# Nanobody designs against a DUF503 protein from Myxococcales

The target is a DUF503 domain-containing protein from a Myxococcales bacterium. The binder is a 122-residue nanobody, numbered sequentially along its chain and not by an antibody scheme. Every structure and binding outcome here comes from computation, not experiment.

Target sequence: MFIGVLRLVFQIPGAASLKDRRRVVKSFKDRVRARFPVSIAEVGDLERYQVATLGVAIISGEAARCDEVLSAVSRAAAQANDAVLADVATEIIPFGAGGSSIRGGIEQALSRSSNTEEDT

Starting nanobody: QVQLQESGGGLVQPGGSLRLSCSASGSISSFNAMGWYRQALGKQRELVANINSNGNTAYIDSVKGRFTISRDNAKNMVYLQMNSLKPEDTAVYFCNALVFGPGPSAPFEFYWGQGTQVTVSS

Structure prediction before any mutation:
Amino acid sequence: MFIGVLRLVFQIPGAASLKDRRRVVKSFKDRVRARFPVSIAEVGDLERYQVATLGVAIISGEAARCDEVLSAVSRAAAQANDAVLADVATEIIPFGAGGSSIRGGIEQALSRSSNTEEDT
Amino acid sequence: QVQLQESGGGLVQPGGSLRLSCSASGSISSFNAMGWYRQALGKQRELVANINSNGNTAYIDSVKGRFTISRDNAKNMVYLQMNSLKPEDTAVYFCNALVFGPGPSAPFEFYWGQGTQVTVSS
Repeated sequence: MFIGVLRLVFQIPGAASLKDRRRVVKSFKDRVRARFPVSIAEVGDLERYQVATLGVAIISGEAARCDEVLSAVSRAAAQANDAVLADVATEIIPFGAGGSSIRGGIEQALSRSSNTEEDT
Repeated sequence: QVQLQESGGGLVQPGGSLRLSCSASGSISSFNAMGWYRQALGKQRELVANINSNGNTAYIDSVKGRFTISRDNAKNMVYLQMNSLKPEDTAVYFCNALVFGPGPSAPFEFYWGQGTQVTVSS
């Protein structure tokens, strides 16, 4: 299983208030959610009305799928009408590689503990 | 690889005008965005103006109504017309381009010119 993470930094040079910033950020988030199977949230610069940092995440069985979707989100960010894309960072995180035994162990231990108490 | 070269900087009196030019080694019609940034002595580089591939422009408040970004695809040039210049506009001005590579997984690249000095002083 893979987790793709994307960080987008926008400059919002026309924003004169946090309200202006929220409108711009919401508009972009809505467009992304409408087109892409991702989670998106504001993750930084919350007190700055001319800068916004957004996080995007996707889970897939294939690293290539994460990369394709996050690249497409980045291209959409570059075309925002009301914000300027200033930075992009991407990471593909393997999750559960070599860790399936840990998850199995935890579930197995919890199940065994419950059964031991009831077997008495 | 994209190379960017700025020109048109210089010394000008307050209230004067300058036109900065940026030439690119690749076709600018294929770039996702181009812009101008500036860096005053002892300060961080800041956005001045941006133009995306759809022709939409954005400006910081301190330059609105005085500066105009434009591009000429036939001449492969991006311009910054700077009018009513103020001492606060004194900085090194950098041309910038945002270019995505071909294909769904291609990375993006930010390209920068070397900069051109603009000095507004009486």

The site spans a target helix running from Asp67 to Gln79, the loop after it, a strand beginning at Val84, and nearby Gln11 and Pro13. At the start, the binder's CDR3 lies along the helix and strand, while CDR1 and CDR2 meet the helix end and the loop region. Each design is built on and compared with the reference, the best design so far.

## Design 1: serine 53 to tyrosine, phenylalanine 100 to tyrosine

Predicted engagement of the target by this double tyrosine variant wanes. In the reference, CDR2's Ser53 hydrogen-bonds to target Gln79, and CDR3's Phe100 rests against target Ser74, Arg75 and Ala78. The variant cannot be placed reliably, and either the bulk at 53 or the new hydroxyl at 100 could be responsible.

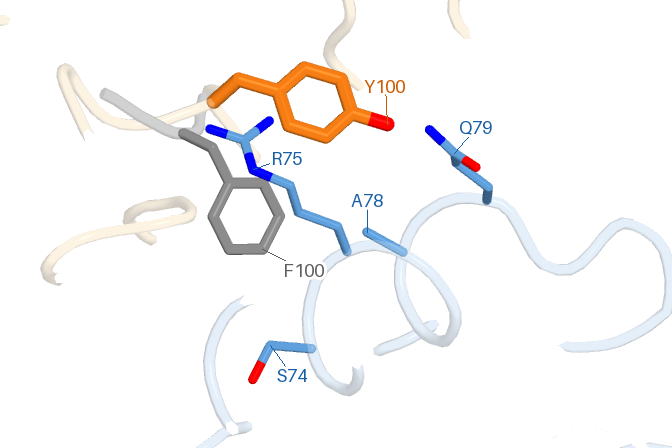
Phenylalanine 100 to tyrosine beside target Ser74, Arg75, Ala78 and Gln79, with the old side chain gray, the new one orange and target residues blue. Only one of the repeated predictions is pictured each time, with dashes for its possible hydrogen bonds; the description keeps to bonds found in a majority of the models.

## Design 2: asparagine 54 to histidine, glycine 101 to tyrosine, serine 105 to isoleucine

Bearing these three substitutions, the binder is predicted to bind far less strongly. The original residues hydrogen-bond to target Gln79, Arg75 and Asp67 respectively, Gly101 through its backbone. No dependable binding mode remains. Isoleucine cannot replace serine's hydroxyl, but the loss cannot be pinned on one change.

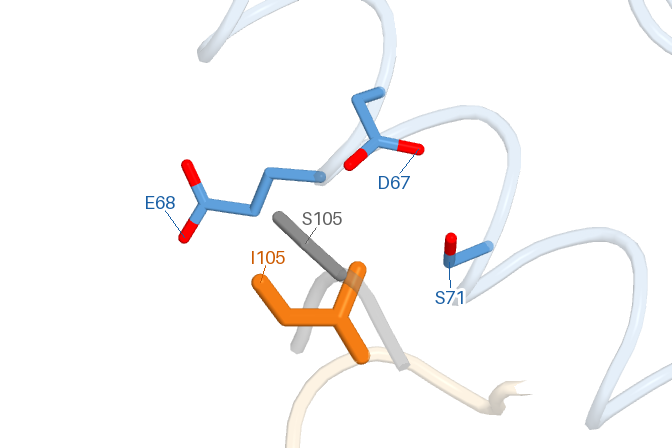
Serine 105 to isoleucine, with target Asp67, Glu68 and Ser71.

## Design 3: phenylalanine 110 to valine

If the binder is given valine at 110, it is expected to bind much worse. The CDR3 phenylalanine lies against Ala86 and Asp87 of the target strand, and without it the model finds no convincing complex. Valine is probably too short to cover that surface.

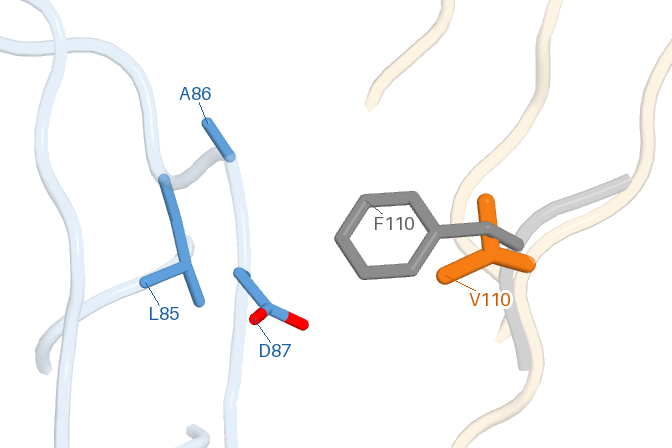
Phenylalanine 110 to valine, overlaid on the reference pose, with target Leu85, Ala86 and Asp87.

## Design 4: asparagine 54 to glycine, proline 104 to isoleucine

Here's what this pair does: it sharply lowers predicted affinity. The binder's Asn54 hydrogen-bonds to target Gln79, while Pro104 touches target Glu68 and bonds to Ser71 through its backbone. The variant's placement is uncertain. It gives up both an amide and a ring that restrains CDR3, and either could matter.

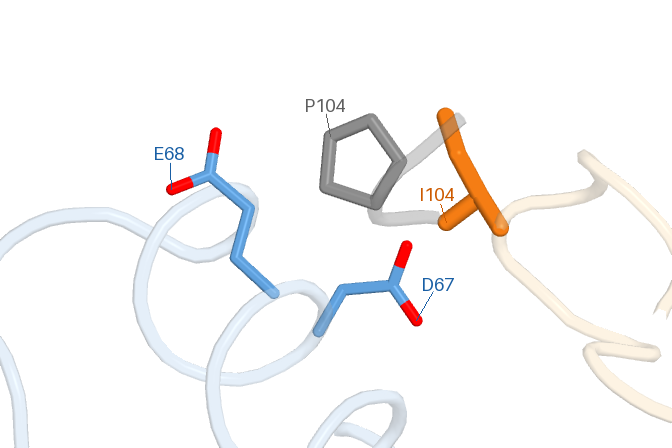
Proline 104 to isoleucine, overlaid on the reference pose, with target Asp67 and Glu68.

## Design 5: leucine 98 to valine

Modelled engagement by the Val98 variant falls steeply. CDR3's Leu98 sits against target Ala78, whereas the variant yields no trustworthy complex. Valine's branching close to the backbone may disturb the loop's base, since one small contact hardly explains so large a drop.

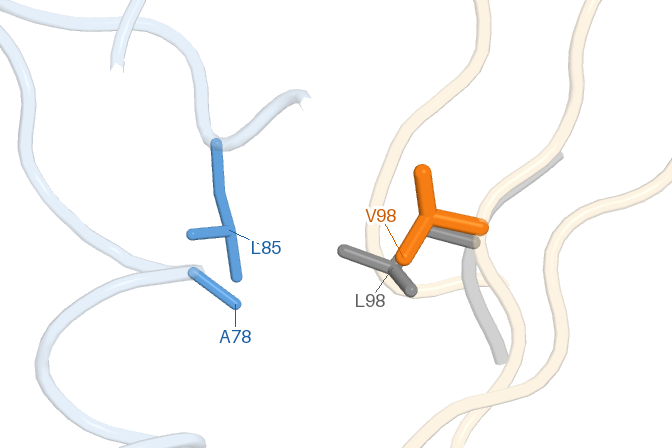
Leucine 98 to valine, with target Ala78 and Leu85.

## Design 6: asparagine 32 to tyrosine, tyrosine 59 to phenylalanine

Bearing Tyr32 and Phe59, the binder is predicted to bind less strongly. In CDR1, Asn32's backbone hydrogen bond to target Gln79 gives way to tyrosine resting on Ala78 and Gln79. Binder position 59 only grazes target Pro13 either way. The lost bond may be the cost, though neither change is tested alone.

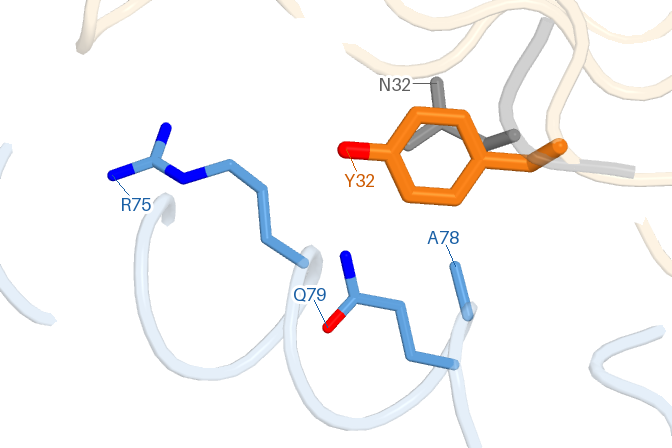
Asparagine 32 to tyrosine, with target Arg75, Ala78 and Gln79.

## Design 7: glycine 103 to glutamate

Given glutamate at 103, the binder is expected to bind far worse. Gly103 in CDR3 makes a backbone hydrogen bond to target Arg75, and the variant has no reliable docking. A charge complementary to arginine evidently does not suffice, perhaps because this turn needs backbone angles that glycine adopts most easily.

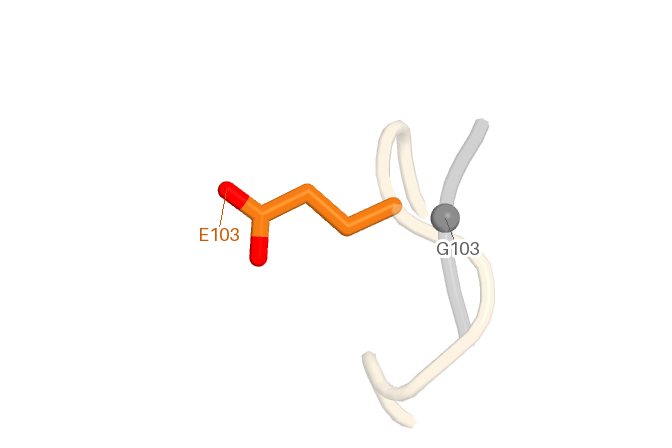
Glycine 103 to glutamate, with no target residue near enough to draw.

## Design 8: proline 104 to glutamine

This change lowers predicted affinity. The proline's contacts with target Glu68 and Ser71 can no longer be traced, because the complex becomes uncertain. With the position changed alone, the likely reading is that proline's rigidity helps present CDR3 to the helix.

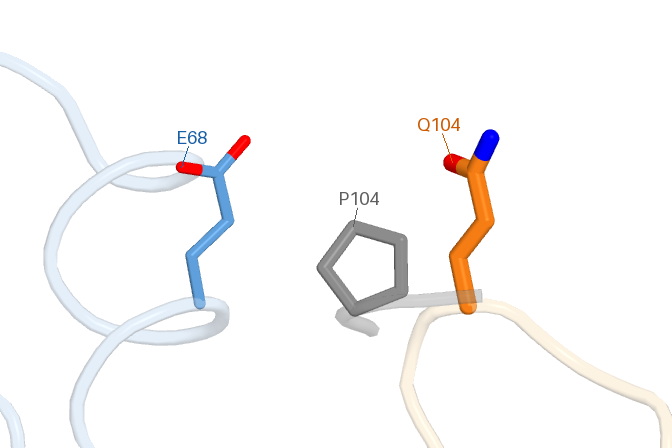
Proline 104 to glutamine, overlaid on the reference pose, with target Glu68.

## Design 9: asparagine 50 to phenylalanine, tyrosine 59 to leucine, serine 105 to lysine

Computed engagement by this triple variant drops heavily. In the reference, Asn50 touches target Val84, Tyr59 brushes target Pro13, and Ser105 bonds to target Asp67. Lysine could in principle pair with that aspartate, but no credible complex forms in the model. Crowding at 50 is one possible cause.

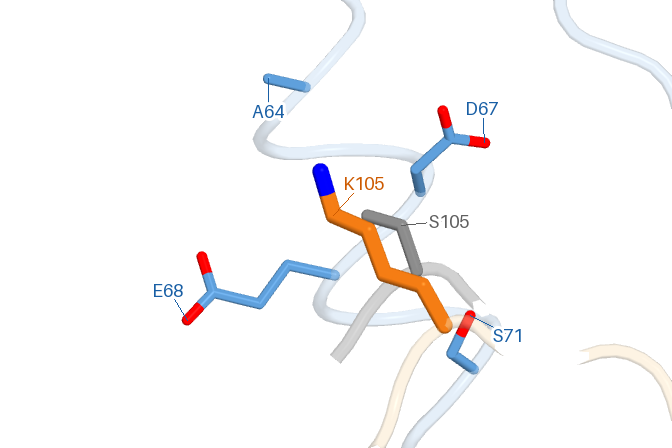
Serine 105 to lysine, with target Ala64, Asp67, Glu68 and Ser71.

## Design 10: alanine 58 to isoleucine

Bearing isoleucine at 58, the binder is predicted to bind more strongly. The CDR2 alanine scarcely reaches target Pro13 and Val84, while isoleucine nestles against both, plus Asp82 and Ala83. The larger hydrophobic side chain appears to fill spare room on a mostly nonpolar patch.

Elsewhere, the binder's Asn56 settles against target Asn81 and shifts its hydrogen bond to that residue's backbone. Phe108 gains target Ser74, and Ser105 loses its bond to Asp67. This design becomes the reference.

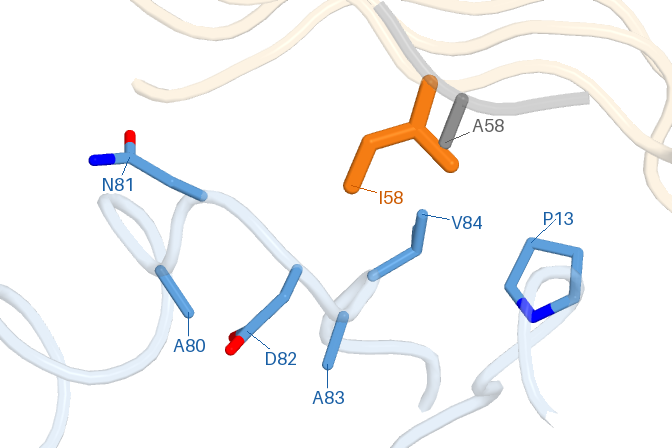
Alanine 58 to isoleucine, with target Pro13, Ala80, Asn81, Asp82, Ala83 and Val84.

## Design 11: phenylalanine 110 to tyrosine

With tyrosine at 110, the binder is expected to bind worse. Phenylalanine covers target Ala86, Asp87 and Val88. Tyrosine keeps only Ala86, adding a hydrogen bond to its backbone. Together with the valine result, this suggests that broad nonpolar coverage is worth more here than a polar bond.

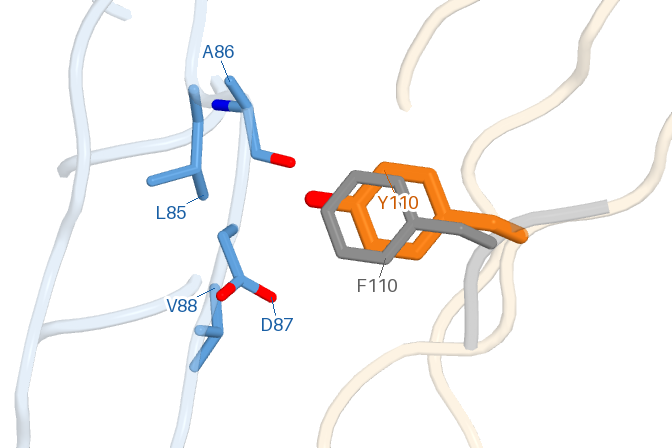
Phenylalanine 110 to tyrosine, with target Leu85, Ala86, Asp87 and Val88.

## Design 12: serine 53 to alanine, leucine 98 to serine, serine 105 to asparagine

Together these changes lower predicted affinity. The binder's Ala53 cannot bond to target Gln79, Ser98 gives up light contact with target Ala78 and Leu85, and position 105 moves from target Asp67 to Glu68. The binder also loses Asn54's bond to Gln79, Pro104's bond to Ser71 and Phe108's contact with Ser74. Phe110 gains target Leu85, apparently too little to offset a looser hold on the helix.

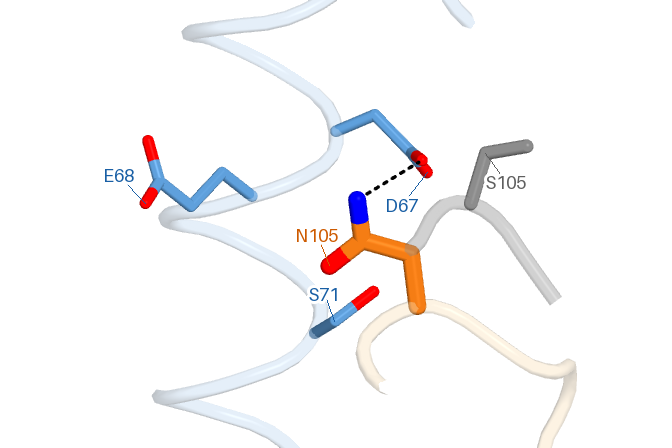
Serine 105 to asparagine, with target Asp67, Glu68 and Ser71.

## Design 13: asparagine 50 to methionine, asparagine 52 to threonine

Predicted engagement by this CDR2 variant weakens greatly. Asn50 lies against target Val84, and Asn52 bonds to the backbone of target Gln79. The variant cannot be positioned with confidence. Methionine may be too long or threonine too short, and the pair does not reveal which.

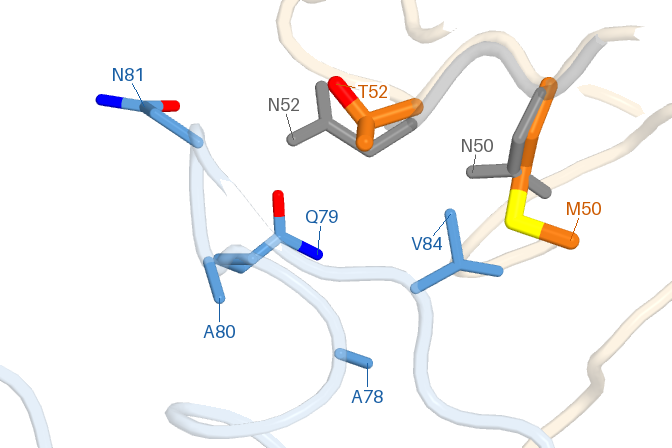
Asparagine 50 to methionine and asparagine 52 to threonine, overlaid on the reference pose, with target Ala78, Gln79, Ala80, Asn81 and Val84.

## Design 14: asparagine 52 to tyrosine, tyrosine 59 to asparagine

Bearing Tyr52 and Asn59, the binder is predicted to bind much less strongly. The changes remove the amide that bonds to target Gln79's backbone and the ring that skims target Pro13, leaving no dependable pose. A rigid ring at 52 may fit poorly at the helix end, though position 59 could contribute.

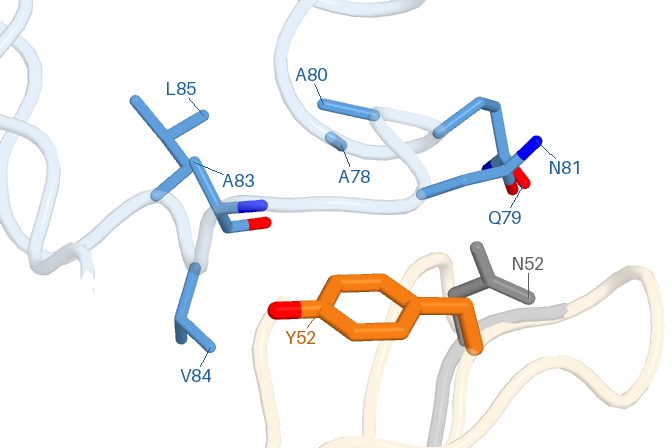
Asparagine 52 to tyrosine, overlaid on the reference pose, with target Ala78 through Asn81 and Ala83 through Leu85.

## Design 15: proline 107 to arginine, phenylalanine 108 to leucine

Given Arg107 and Leu108, the binder is expected to bind better. CDR3's Pro107 has no consistent partner, whereas arginine forms a salt bridge with target Asp67 and leans on Thr90. Leucine keeps phenylalanine's contact with target Val88 but drops Ser74 and Arg75. The binder's Asn52 gains a bond to target Asn81, and Leu98 and Phe110 close on target Leu85.

The charge pair is a plausible source of the gain, but it is not isolated. Both changes enter the reference.

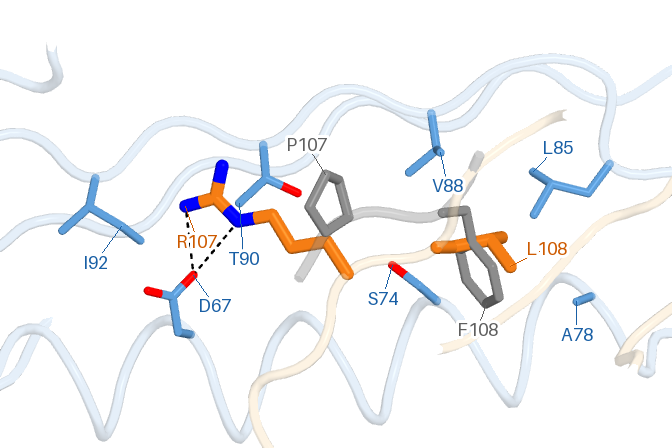
Proline 107 to arginine and phenylalanine 108 to leucine, with target Asp67, Ser74, Ala78, Leu85, Val88, Thr90 and Ile92.

## Design 16: leucine 98 to lysine, glycine 101 to alanine

Here's what these changes do: they reduce modelled affinity. Leu98 fits against target Leu85, but lysine only skirts Val84 and Leu85, and Ala101 loses glycine's faint contact with target Arg75. Binder Phe100 gains Ala78 and Leu108 gains Leu85, while the binder contacts from Leu47 to Pro13, Asn52 to Asn81 and Pro104 to Glu68 disappear. A charge may be unwelcome beside these nonpolar residues, though alanine could share the blame.

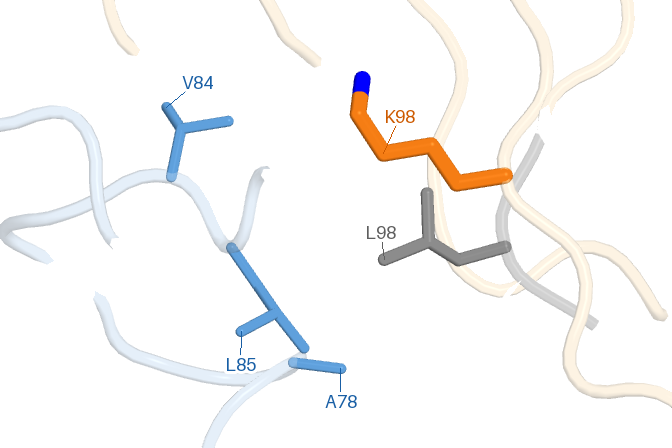
Leucine 98 to lysine, with target Ala78, Val84 and Leu85.

## Design 17: asparagine 52 to arginine, serine 53 to glycine, proline 104 to leucine

Computed engagement by this variant declines. The binder's Asn52 bonds to target Asn81 and the backbones of Gln79 and Ala80. Arginine keeps Ala80 and adds Ala83's backbone instead. Gly53 loses the bond to Gln79, and Leu104 only grazes target Glu68 and Ser71. Binder Leu98 gains Ala78, but Asn56 no longer rests on Asn81. The thinner polar network and missing proline may both count.

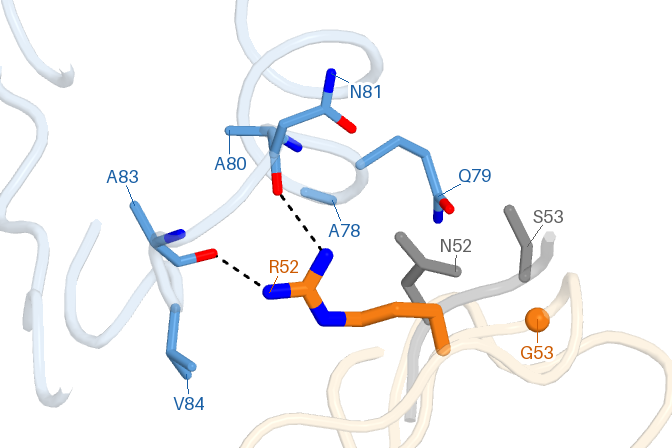
Asparagine 52 to arginine and serine 53 to glycine, with target Ala78 through Asn81, Ala83 and Val84.

## Design 18: asparagine 32 to glutamate, threonine 57 to alanine, alanine 106 to phenylalanine

Bearing these three substitutions, the binder is predicted to bind more strongly. Asn32 lightly touches target Arg75 and Ala78. Glutamate forms a salt bridge with Arg75 and bonds to Gln79 through both backbone and side chain. Binder position 57 stays out of steady contact, and 106 keeps its backbone bond to target Ser71.

Binder Ser53 adds a backbone bond to Gln79, Arg107 bonds to Thr90's backbone, and Leu108 gains Ser74. Contacts from Phe100 to Ser74, Pro104 to Glu68 and Phe110 to Leu85 lapse. Glu32 offers the most visible explanation, without being tested alone. All three changes are carried forward.

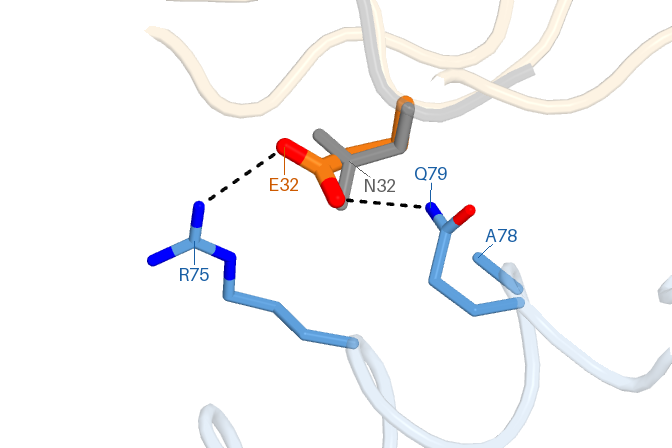
Asparagine 32 to glutamate, with target Arg75, Ala78 and Gln79.

## The final design

Design 18 is the best overall, with a confidently modelled interface and far better predicted binding than the start. It carries the new residues Glu32, Ala57, Ile58, Phe106, Arg107 and Leu108.

Final nanobody: QVQLQESGGGLVQPGGSLRLSCSASGSISSFEAMGWYRQALGKQRELVANINSNGNAIYIDSVKGRFTISRDNAKNMVYLQMNSLKPEDTAVYFCNALVFGPGPSFRLEFYWGQGTQVTVSS

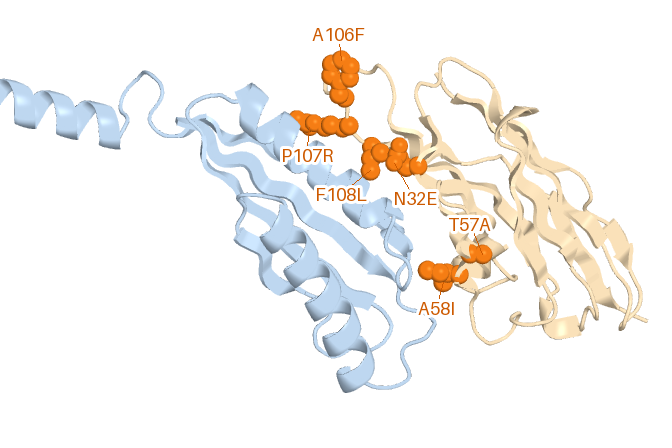
The final complex, with the target pale blue, the binder pale orange and side chains that differ from the start as orange spheres.

## What this target wants

The predictions favor hydrophobic coverage of the target's loop and strand. That means isoleucine at binder position 58 against Pro13 and Asp82 through Val84, and phenylalanine at 110 across Ala86 through Val88. Along the helix they favor complementary charges, with glutamate at 32 facing Arg75 and arginine at 107 facing Asp67, though each arrives with other changes.

Target Gln79 and Asn81 appear to suit compact hydrogen-bonding side chains, here the binder's Asn52, Ser53 and Asn56. Binder Leu47 and Asn50 lie against Val84, Phe100 against Arg75, and Leu108 against Ser74 and Arg75.

The single changes argue against shrinking or hydroxylating Phe110, putting valine at 98, glutamate at 103 or glutamine at 104. More tentatively, since the evidence comes from combinations, the predictions disfavor bulky replacements at binder positions 50, 52 and 53.